# Designing a minibinder for a DUF222 protein

The target is a DUF222 domain-containing protein from Kutzneria sp. CA-103260.

Target sequence: MEPSGAIVDLLLGANVATLTEEQKLTALVLVHRAIASLHHVRLSLLHEVEDTAEIAMAIHEPEQSMVHQKHRSAMLDRLPRMAELLRRGEIDLRRMETVDDRVVHLAKPELVTQVENALVDLAPSLTRTQLARRTTKAVAEADPLGYDQRRLKAQCR

Starting binder: MRRFSRRFSPEQIAEALRVAEEYAPEAVREFVEEGIDPDDFGERLAEVLGPELAELILAIVSQ

A model of the two together, with the target as the first chain:
Amino acid sequence: MEPSGAIVDLLLGANVATLTEEQKLTALVLVHRAIASLHHVRLSLLHEVEDTAEIAMAIHEPEQSMVHQKHRSAMLDRLPRMAELLRRGEIDLRRMETVDDRVVHLAKPELVTQVENALVDLAPSLTRTQLARRTTKAVAEADPLGYDQRRLKAQCR
Amino acid sequence: MRRFSRRFSPEQIAEALRVAEEYAPEAVREFVEEGIDPDDFGERLAEVLGPELAELILAIVSQ
């Protein structure tokens, strides 16, 4: 479910101190999802913009930070199904980065797709640590030691 | 059902429906077409959005 612009507007005008604990929890979940969706927008923009120095000046960030984030934005293309979860606010930025960190070494895009397909249905319900473990397992299954074992066997024989 | 059974003003109803429309536009349209009973609005909103989201919206518009 996509975050609502109207609920964010409503929350921005709210006195959150008067909400019950249950209402605060509901509001926090909605805000968390909205932030994730805005991270998707931010990365999409960084992916398209060429002049990182101009962006850095406009928003008062070090240029190196903008260069790094622009480089990171390529994960939207590597992991399109996870990117859709981020756009909908169903996972956060750090969980998506956790998956991306573990697939960047895979040379073949179809292996990255295989890993993503194994994770996409589970990722919204997992913590960052749980998702990291599941990603490591999926990578091992997608790229078994057969390549390394074949090379190792050639060395030993 | 005391959290949903109070009467809401036309202004509160309008603000709540603006939010609800983004989540369930067809259901809100049908709800509006049937007519809005200010005394029943909270329960009807909870049926459309679920109790947690409805309660949050109604608490804020009632501030």
């Amino acid at each position: 479910m996509e975050p609502s612009g109207a609920i964010v507007d409503l929350l921005l005008g709210a006195n959150v101190a008067t909400l019950t604990e249950e209402q605060k929890l509901t509001a926090l979940v909605l805000v968390h999802r909205a932030i994730a969706s805005l991270h998707h927008v931010r990365l999409s923009l960084l992916h398209e913009v060429e002049d990182t120095a101009e962006i850095a000046m406009a928003i008062h960030e070090p240029e190196q930070s903008m260069v790094h984030q622009k480089h990171r934005s390529a994960m939207l293309d590597r992991l399109p199904r996870m990117a859709e979860l981020l756009r909908r606010g169903e996972i956060d930025l750090r969980r998506m980065e956790t998956v991306d960190d573990r697939v960047v070494h895979l040379a073949k895009p179809e292996l990255v797709t295989q890993v993503e397909n194994a994770l996409v249905d589970l990722a919204p319900s997992l913590t960052r640590t749980q998702l990291a473990r599941r990603t490591t397992k999926a990578v091992a299954e997608a790229d078994p030691l057969g390549y390394d074992q074949r090379r190792l066997k050639a060395q030993c024989r | 059902m005391r959290r949903f059974s109070r009467r809401f003003s036309p202004e509160q109803i309008a603000e709540a429906l603006r939010v609800a429309e983004e989540y369930a536009p067809e259901a809100v349209r049908e709800f509006v077409e049937e007519g809005i009973d200010p005394d029943d609005f909270g329960e009807r909103l909870a049926e459309v959005l679920g109790p947690e989201l409805a309660e949050l919206i109604l608490a804020i518009v009632s501030q």

All structures and binding outcomes here are predictions from a modeled interface, not measurements.

## Step 1

What happens on changing the binder's tyrosine 23 to leucine and isoleucine 60 to tyrosine? Tyr23 rests against target Ser4 and Ile7, and Ile60 against target Leu10, Leu11 and Ala14.

Predicted binding is sharply reduced, so the starting design remains the incumbent, the best so far. The variant cannot be placed reliably. Tyrosine may be too bulky for position 60, though either substitution could be responsible.

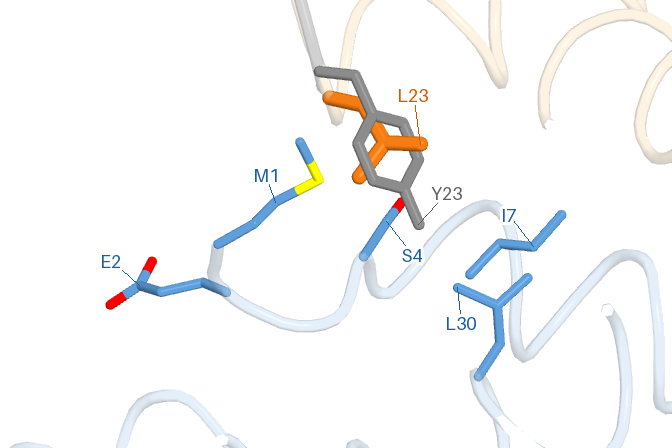
Tyrosine 23 to leucine, overlaid on the earlier pose near target Ser4 and Ile7, with the old side chain gray, the new orange and target residues blue. Only one of the repeated predictions is pictured each time, with dashes for its possible hydrogen bonds; the text follows the consensus of the predictions, so the two can differ.

## Step 2

Does it matter if two binder acids shorten, glutamate 52 to aspartate and glutamate 55 to aspartate? Glu52 grazes target Thr26, while Glu55 hydrogen-bonds to target Gln23 and lies near target Glu22.

The pair comes out ahead in the prediction and becomes the incumbent. Asp52 still grazes Thr26, and Asp55 keeps the hydrogen bond without sitting close to the target's negative Glu22. Less charge repulsion is the likely benefit.

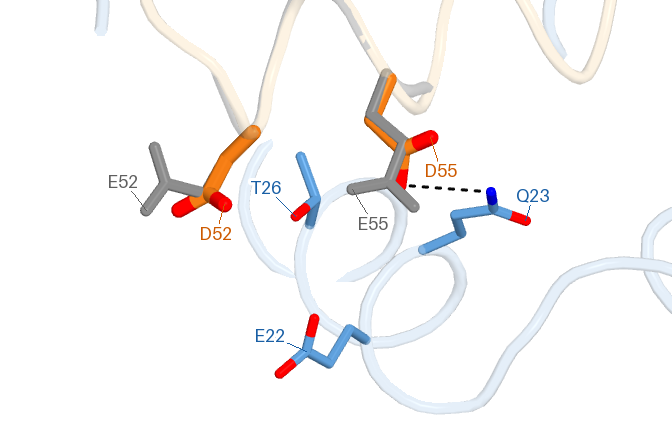
Glutamate 52 to aspartate and glutamate 55 to aspartate, with target Glu22, Gln23 and Thr26.

## Step 3

How does the binder fare with arginine 18 to tyrosine, leucine 53 to alanine and glutamine 63 to leucine? Arg18 forms a salt bridge with target Asp9, Leu53 touches target Met1, and Gln63 hydrogen-bonds to target Thr18 and the Asn15 backbone.

It falls far behind the incumbent in the prediction, and no dependable pose emerges. Giving up polar bonds and nonpolar bulk together probably removes too much support.

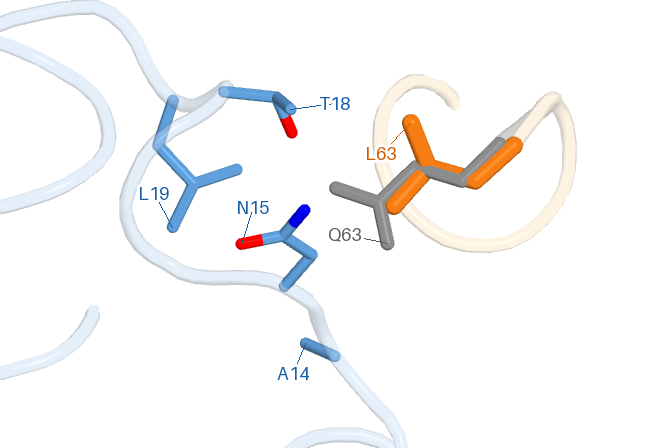
Glutamine 63 to leucine, beside target Asn15 and Thr18.

## Step 4

What follows from changing the binder's glutamate 22 to serine, tyrosine 23 to proline and leucine 56 to glutamine? Glu22 hydrogen-bonds to target Ser4, Gly5 and Ala6. Tyr23 contacts target Met1, Glu2, Ser4 and Ile7, and Leu56 nestles among target Leu19, Gln23, Thr26 and Ala27.

Predicted binding is greatly reduced, and the binder's placement becomes uncertain. Proline may disrupt helix 1, and glutamine may be too polar for the site Leu56 fills.

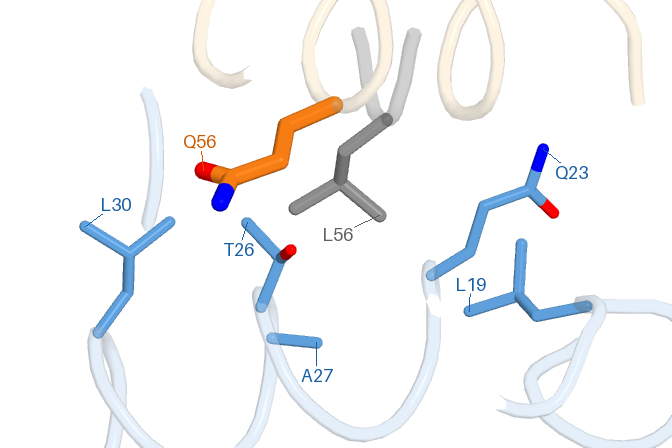
Leucine 56 to glutamine, overlaid on the earlier pose among target Leu19, Gln23, Thr26 and Ala27.

## Step 5

Can the binder's helix 1 take valine 19 to tryptophan with tyrosine 23 to threonine? Val19 lies against target Ala6, Ile7 and Leu10, and Tyr23 along the target's N-terminus.

The prediction puts this variant far behind, with no trustworthy pose. Tryptophan could crowd the target helix, while threonine could leave a gap.

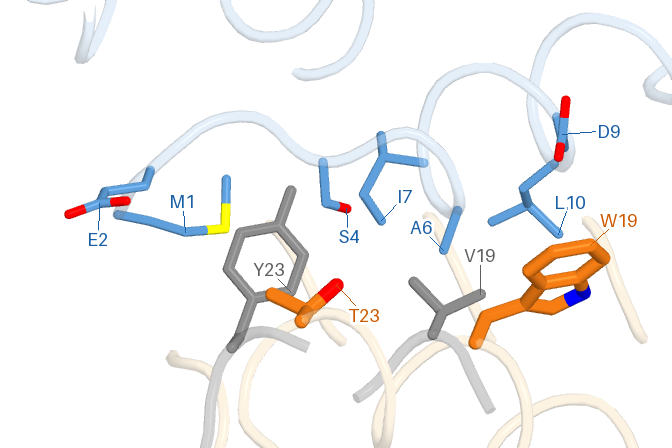
Valine 19 to tryptophan and tyrosine 23 to threonine, near target Met1, Ile7 and Leu10.

## Step 6

What about the binder's tyrosine 23 to phenylalanine and aspartate 55 to valine? Besides packing, Tyr23 hydrogen-bonds to the target's Glu2 backbone, and Asp55 to target Gln23.

Predicted binding is reduced, and the incumbent stays. Phe23 retains the packing and adds target Leu30, and Val55 still touches Gln23. Both hydrogen bonds disappear, which probably outweighs the added contact.

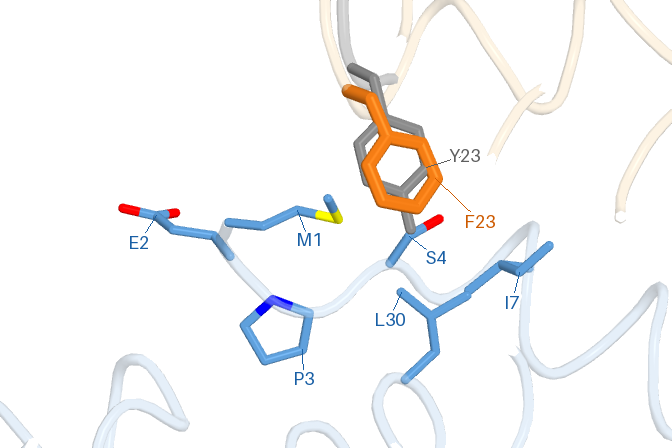
Tyrosine 23 to phenylalanine, with target Met1, Glu2, Ile7 and Leu30.

## Step 7

Where do glutamate 15 to arginine and aspartate 39 to tyrosine leave the binder? Glu15 leans on target Leu10, while Asp39, in a loop, has no lasting target contact.

Predicted binding is improved, and both substitutions carry forward. Arg15 only brushes Leu10, and Tyr39 stays off the interface. Elsewhere, binder Arg2 gains a salt bridge with target Glu22, while binder Tyr23 loses its hydrogen bond and Leu53 leaves target Met1. The bridge may help, but the substituted residues' own contacts do not explain the gain.

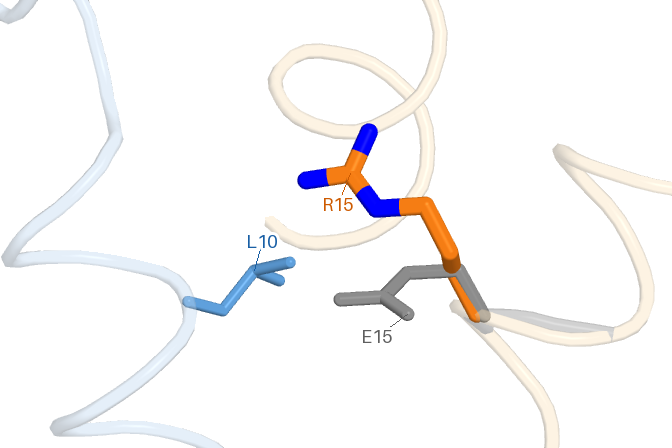
Glutamate 15 to arginine, next to target Leu10.

## Step 8

What do tyrosine 23 to methionine, alanine 27 to proline and valine 28 to alanine do for the binder? Tyr23 now touches target Met1 and Ser4. The other two, in helix 2, make no persistent target contact.

This design comes out ahead in the prediction and takes over as incumbent. Met23 also reaches target Ile7, and its backbone hydrogen-bonds to that of target Glu2. Binder Leu53 regains target Met1, although the Arg2 bridge goes and Ile60 leaves target Leu11. Flexible methionine may fit better, but the helix 2 substitutions could share the credit.

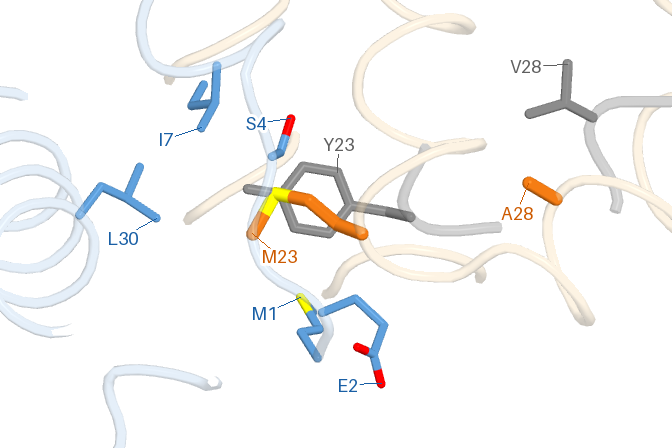
Tyrosine 23 to methionine and valine 28 to alanine, with target Met1, Glu2, Ser4 and Ile7.

## Step 9

How does the binder respond to valine 19 to lysine with glutamine 63 to serine? Val19 covers target Ala6, Ile7 and Leu10, and Gln63 bonds to target Asn15 and Thr18.

Predicted binding drops steeply, and the modeled pose is unreliable. A charge probably suits that nonpolar patch poorly, and serine may be too short to replace glutamine.

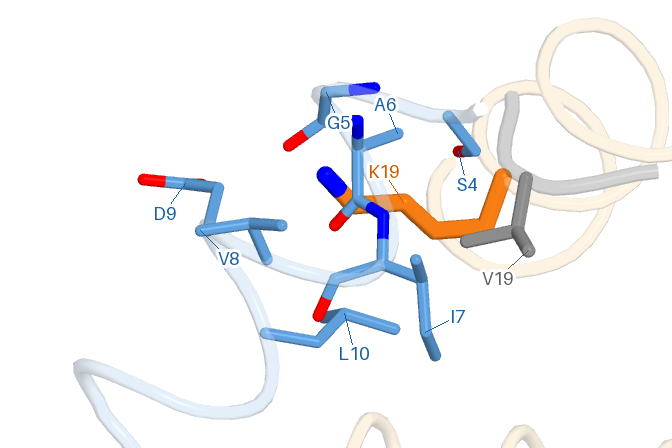
Valine 19 to lysine, overlaid on the earlier pose by target Ala6, Ile7 and Leu10.

## Step 10

What if the binder's C-terminal end takes isoleucine 60 to serine and glutamine 63 to alanine? Ile60 sits on target Leu10 and Ala14, with Gln63 at target Asn15 and Thr18.

The variant trails far behind in the prediction. Ser60 keeps only Leu10, and Ala63 loses hold of the target. Thinner packing and missing hydrogen bonds likely both contribute.

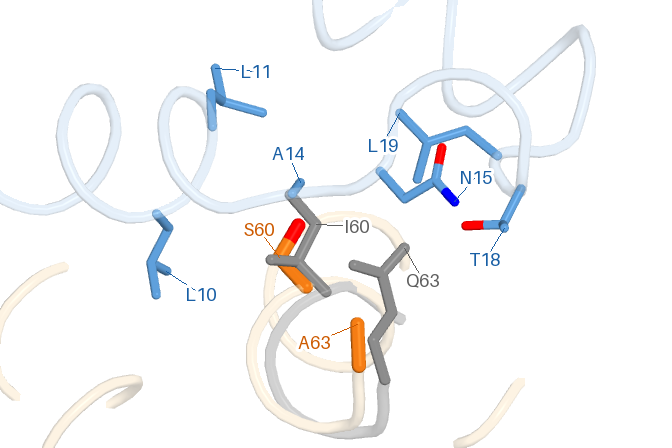
Isoleucine 60 to serine and glutamine 63 to alanine, near target Leu10, Ala14, Asn15 and Thr18.

## Step 11

Does the binder's helix 4 accommodate leucine 53 to methionine and aspartate 55 to proline? Leu53 meets target Met1 and Leu30, and Asp55 bonds to target Gln23.

Predicted binding is much reduced. Met53 adds target Ile7, but Pro55 merely skims Gln23, and binder Met23 loses its backbone bond. Proline is the likelier cause, since its side chain cannot hydrogen-bond and may distort the helix.

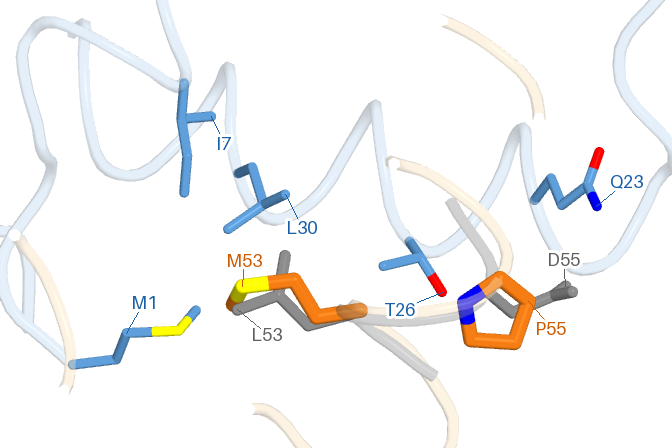
Leucine 53 to methionine and aspartate 55 to proline, with target Met1, Ile7, Gln23 and Leu30.

## Step 12

What comes of restoring two starting binder residues, methionine 23 to tyrosine and aspartate 55 to glutamate? Met23 contacts target Met1, Glu2, Ser4 and Ile7, and Asp55 holds target Gln23.

The reversal comes out far behind in the prediction. Both residues keep their packing and Glu55 bonds to Gln23, but the Glu2 backbone bond vanishes, and binder Val19, Leu53 and Ile57 lose some packing. The charge conflict from step 2 is not seen here, so a looser overall fit seems the better explanation.

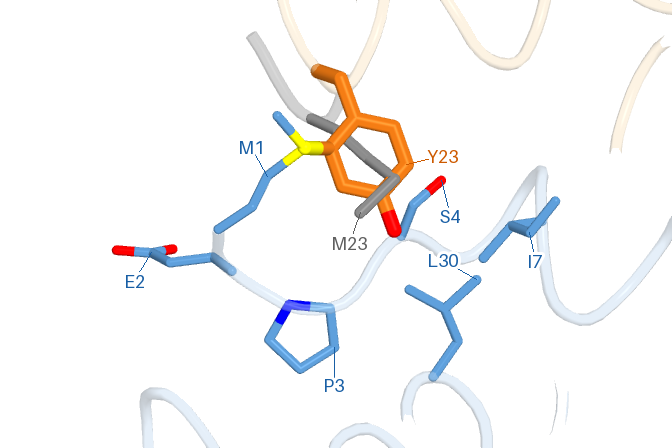
Methionine 23 to tyrosine, beside target Met1, Glu2, Ser4 and Ile7.

## Step 13

How do arginine 18 to lysine and glutamate 22 to leucine affect the binder? Arg18 now touches target Ala6. Binder Glu22 hydrogen-bonds to target Ser4 and the backbone of Gly5 and Ala6.

They reduce predicted binding considerably. Lys18 has no stable contact, and Leu22 retains only Ala6 packing. Glutamate probably caps the start of the target helix, accepting hydrogen bonds from exposed backbone amides as leucine cannot.

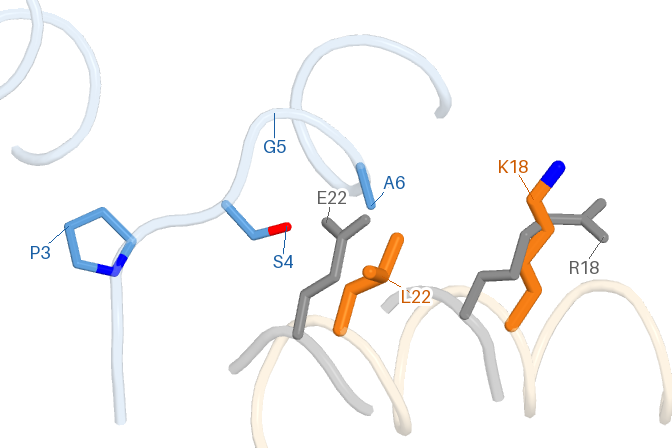
Arginine 18 to lysine and glutamate 22 to leucine, by target Ser4, Gly5 and Ala6.

## Step 14

What results from the binder's methionine 23 to tyrosine, aspartate 55 to glutamine and leucine 56 to serine? Met23 lines the target's N-terminus, Asp55 bonds to target Gln23, and Leu56 sits among target Leu19, Gln23, Thr26 and Ala27.

The incumbent stays far ahead in the prediction, and the variant finds no convincing pose. As in step 4, a polar residue at 56 may sacrifice important packing, though neither step isolates it.

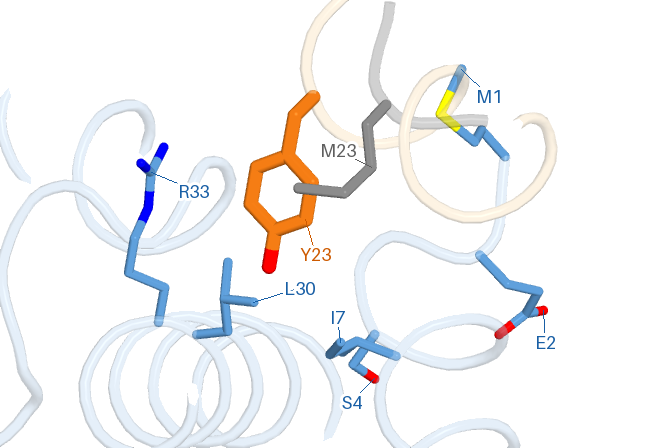
Methionine 23 to tyrosine, with target Met1, Ile7, Leu30 and Arg33.

## Step 15

Is the binder sensitive to leucine 49 to asparagine with isoleucine 57 to valine? Leu49, in helix 3, just reaches target Met1, and Ile57 presses on target Ile7 and Leu10.

The pair comes out behind in the prediction. Asn49 loses contact, Val57 hardly reaches its partners, and binder Met23 and Leu53 also shed contacts. Less nonpolar bulk apparently loosens the neighboring packing.

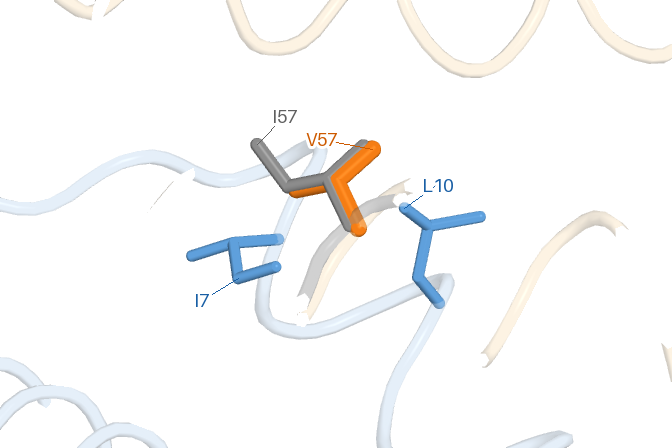
Isoleucine 57 to valine, facing target Ile7 and Leu10.

## Step 16

What is the effect of the binder's arginine 18 to lysine, alanine 59 to valine and isoleucine 60 to tryptophan? Arg18 meets target Ala6, Ala59 brushes target Leu19 and Gln23, and Ile60 rests on target Leu10 and Ala14.

Predicted binding is heavily reduced, leaving the pose unresolved. Together with step 1, this suggests, without proving, that position 60 lacks room for a large ring.

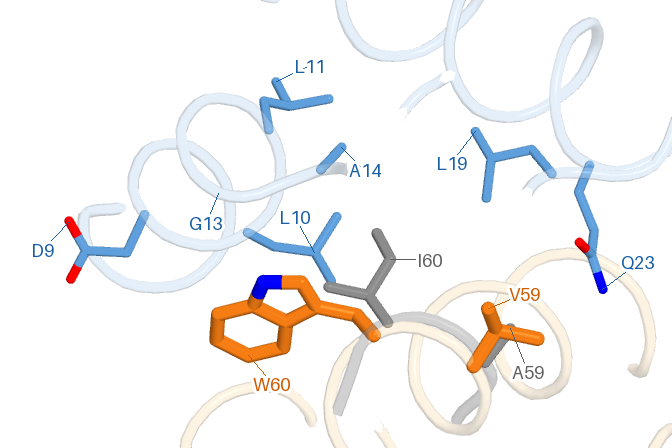
Alanine 59 to valine and isoleucine 60 to tryptophan, near target Leu10, Ala14, Leu19 and Gln23.

## Step 17

How does the binder do with valine 19 to phenylalanine and glutamate 22 to methionine? Val19 touches target Ala6, Ile7 and Leu10, while binder Glu22 bonds to target Ser4, Gly5 and Ala6.

It lands far behind in the prediction. Phe19 keeps only Leu10, Met22 only Ala6, and binder Met23 loses the target's N-terminus. Extra bulk and the missing helix cap plausibly displace helix 1.

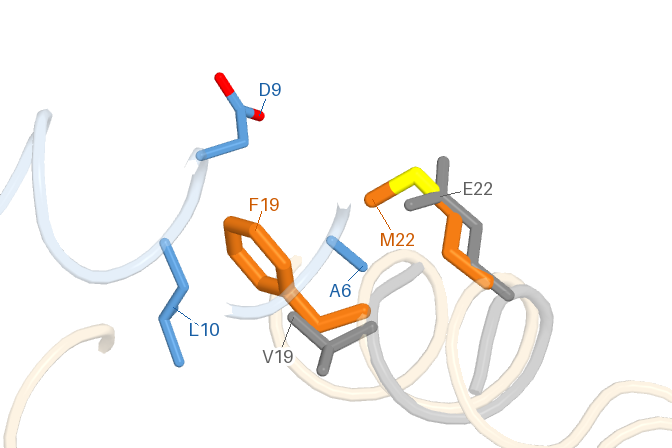
Valine 19 to phenylalanine and glutamate 22 to methionine near target Ala6, Asp9 and Leu10, with the old binder overlaid on the new pose.

## Step 18

What changes with the binder's glutamate 21 to leucine and leucine 53 to phenylalanine? Glu21 has no regular target partner, and Leu53 touches target Met1 and Leu30.

Predicted binding is improved, making this the incumbent. Phe53 keeps both partners and adds target Thr26 and Val29, though binder Met23 leaves target Ile7. Leu21 remains off the interface. The ring's broader packing is the likely reason, but Leu21 could contribute indirectly.

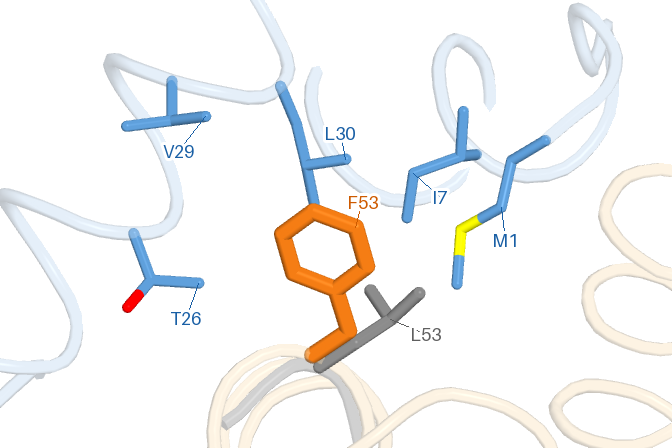
Leucine 53 to phenylalanine, among target Met1, Thr26, Val29 and Leu30.

## What does this target want from a binder?

The step 18 design is the best overall, far ahead of the start in predicted binding and with a confidently modeled interface. It carries the substitutions from steps 2, 7, 8 and 18.

Final binder: MRRFSRRFSPEQIARALRVALEMAPEPAREFVEEGIDPYDFGERLAEVLGPDFADLILAIVSQ

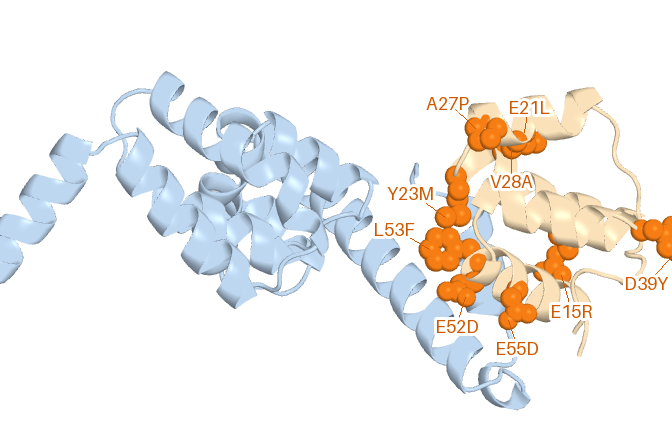
The final complex, with the target pale blue, the binder pale orange and side chains that differ from the start as orange spheres.

The predictions favor a nonpolar center of moderately sized side chains: binder Val19, Ile57 and Ile60 along the target's Ala6 to Ala14 stretch, and Leu56 between target Leu19 and Ala27. They also favor flexible Met23 at the target's N-terminus and aromatic Phe53 reaching target Val29 and Leu30.

Around that center they favor hydrogen-bonding side chains: binder Glu22 at the start of the target's first helix, short Asp55 at target Gln23, and Gln63 at target Asn15 and Thr18.

They disfavor large rings at binder positions 19 and 60, polar or charged residues at 19, 56 and 60, proline at 23 or 55, and nonpolar replacements at 22, 55 and 63. Since every step combines substitutions, each single-position preference remains an inference.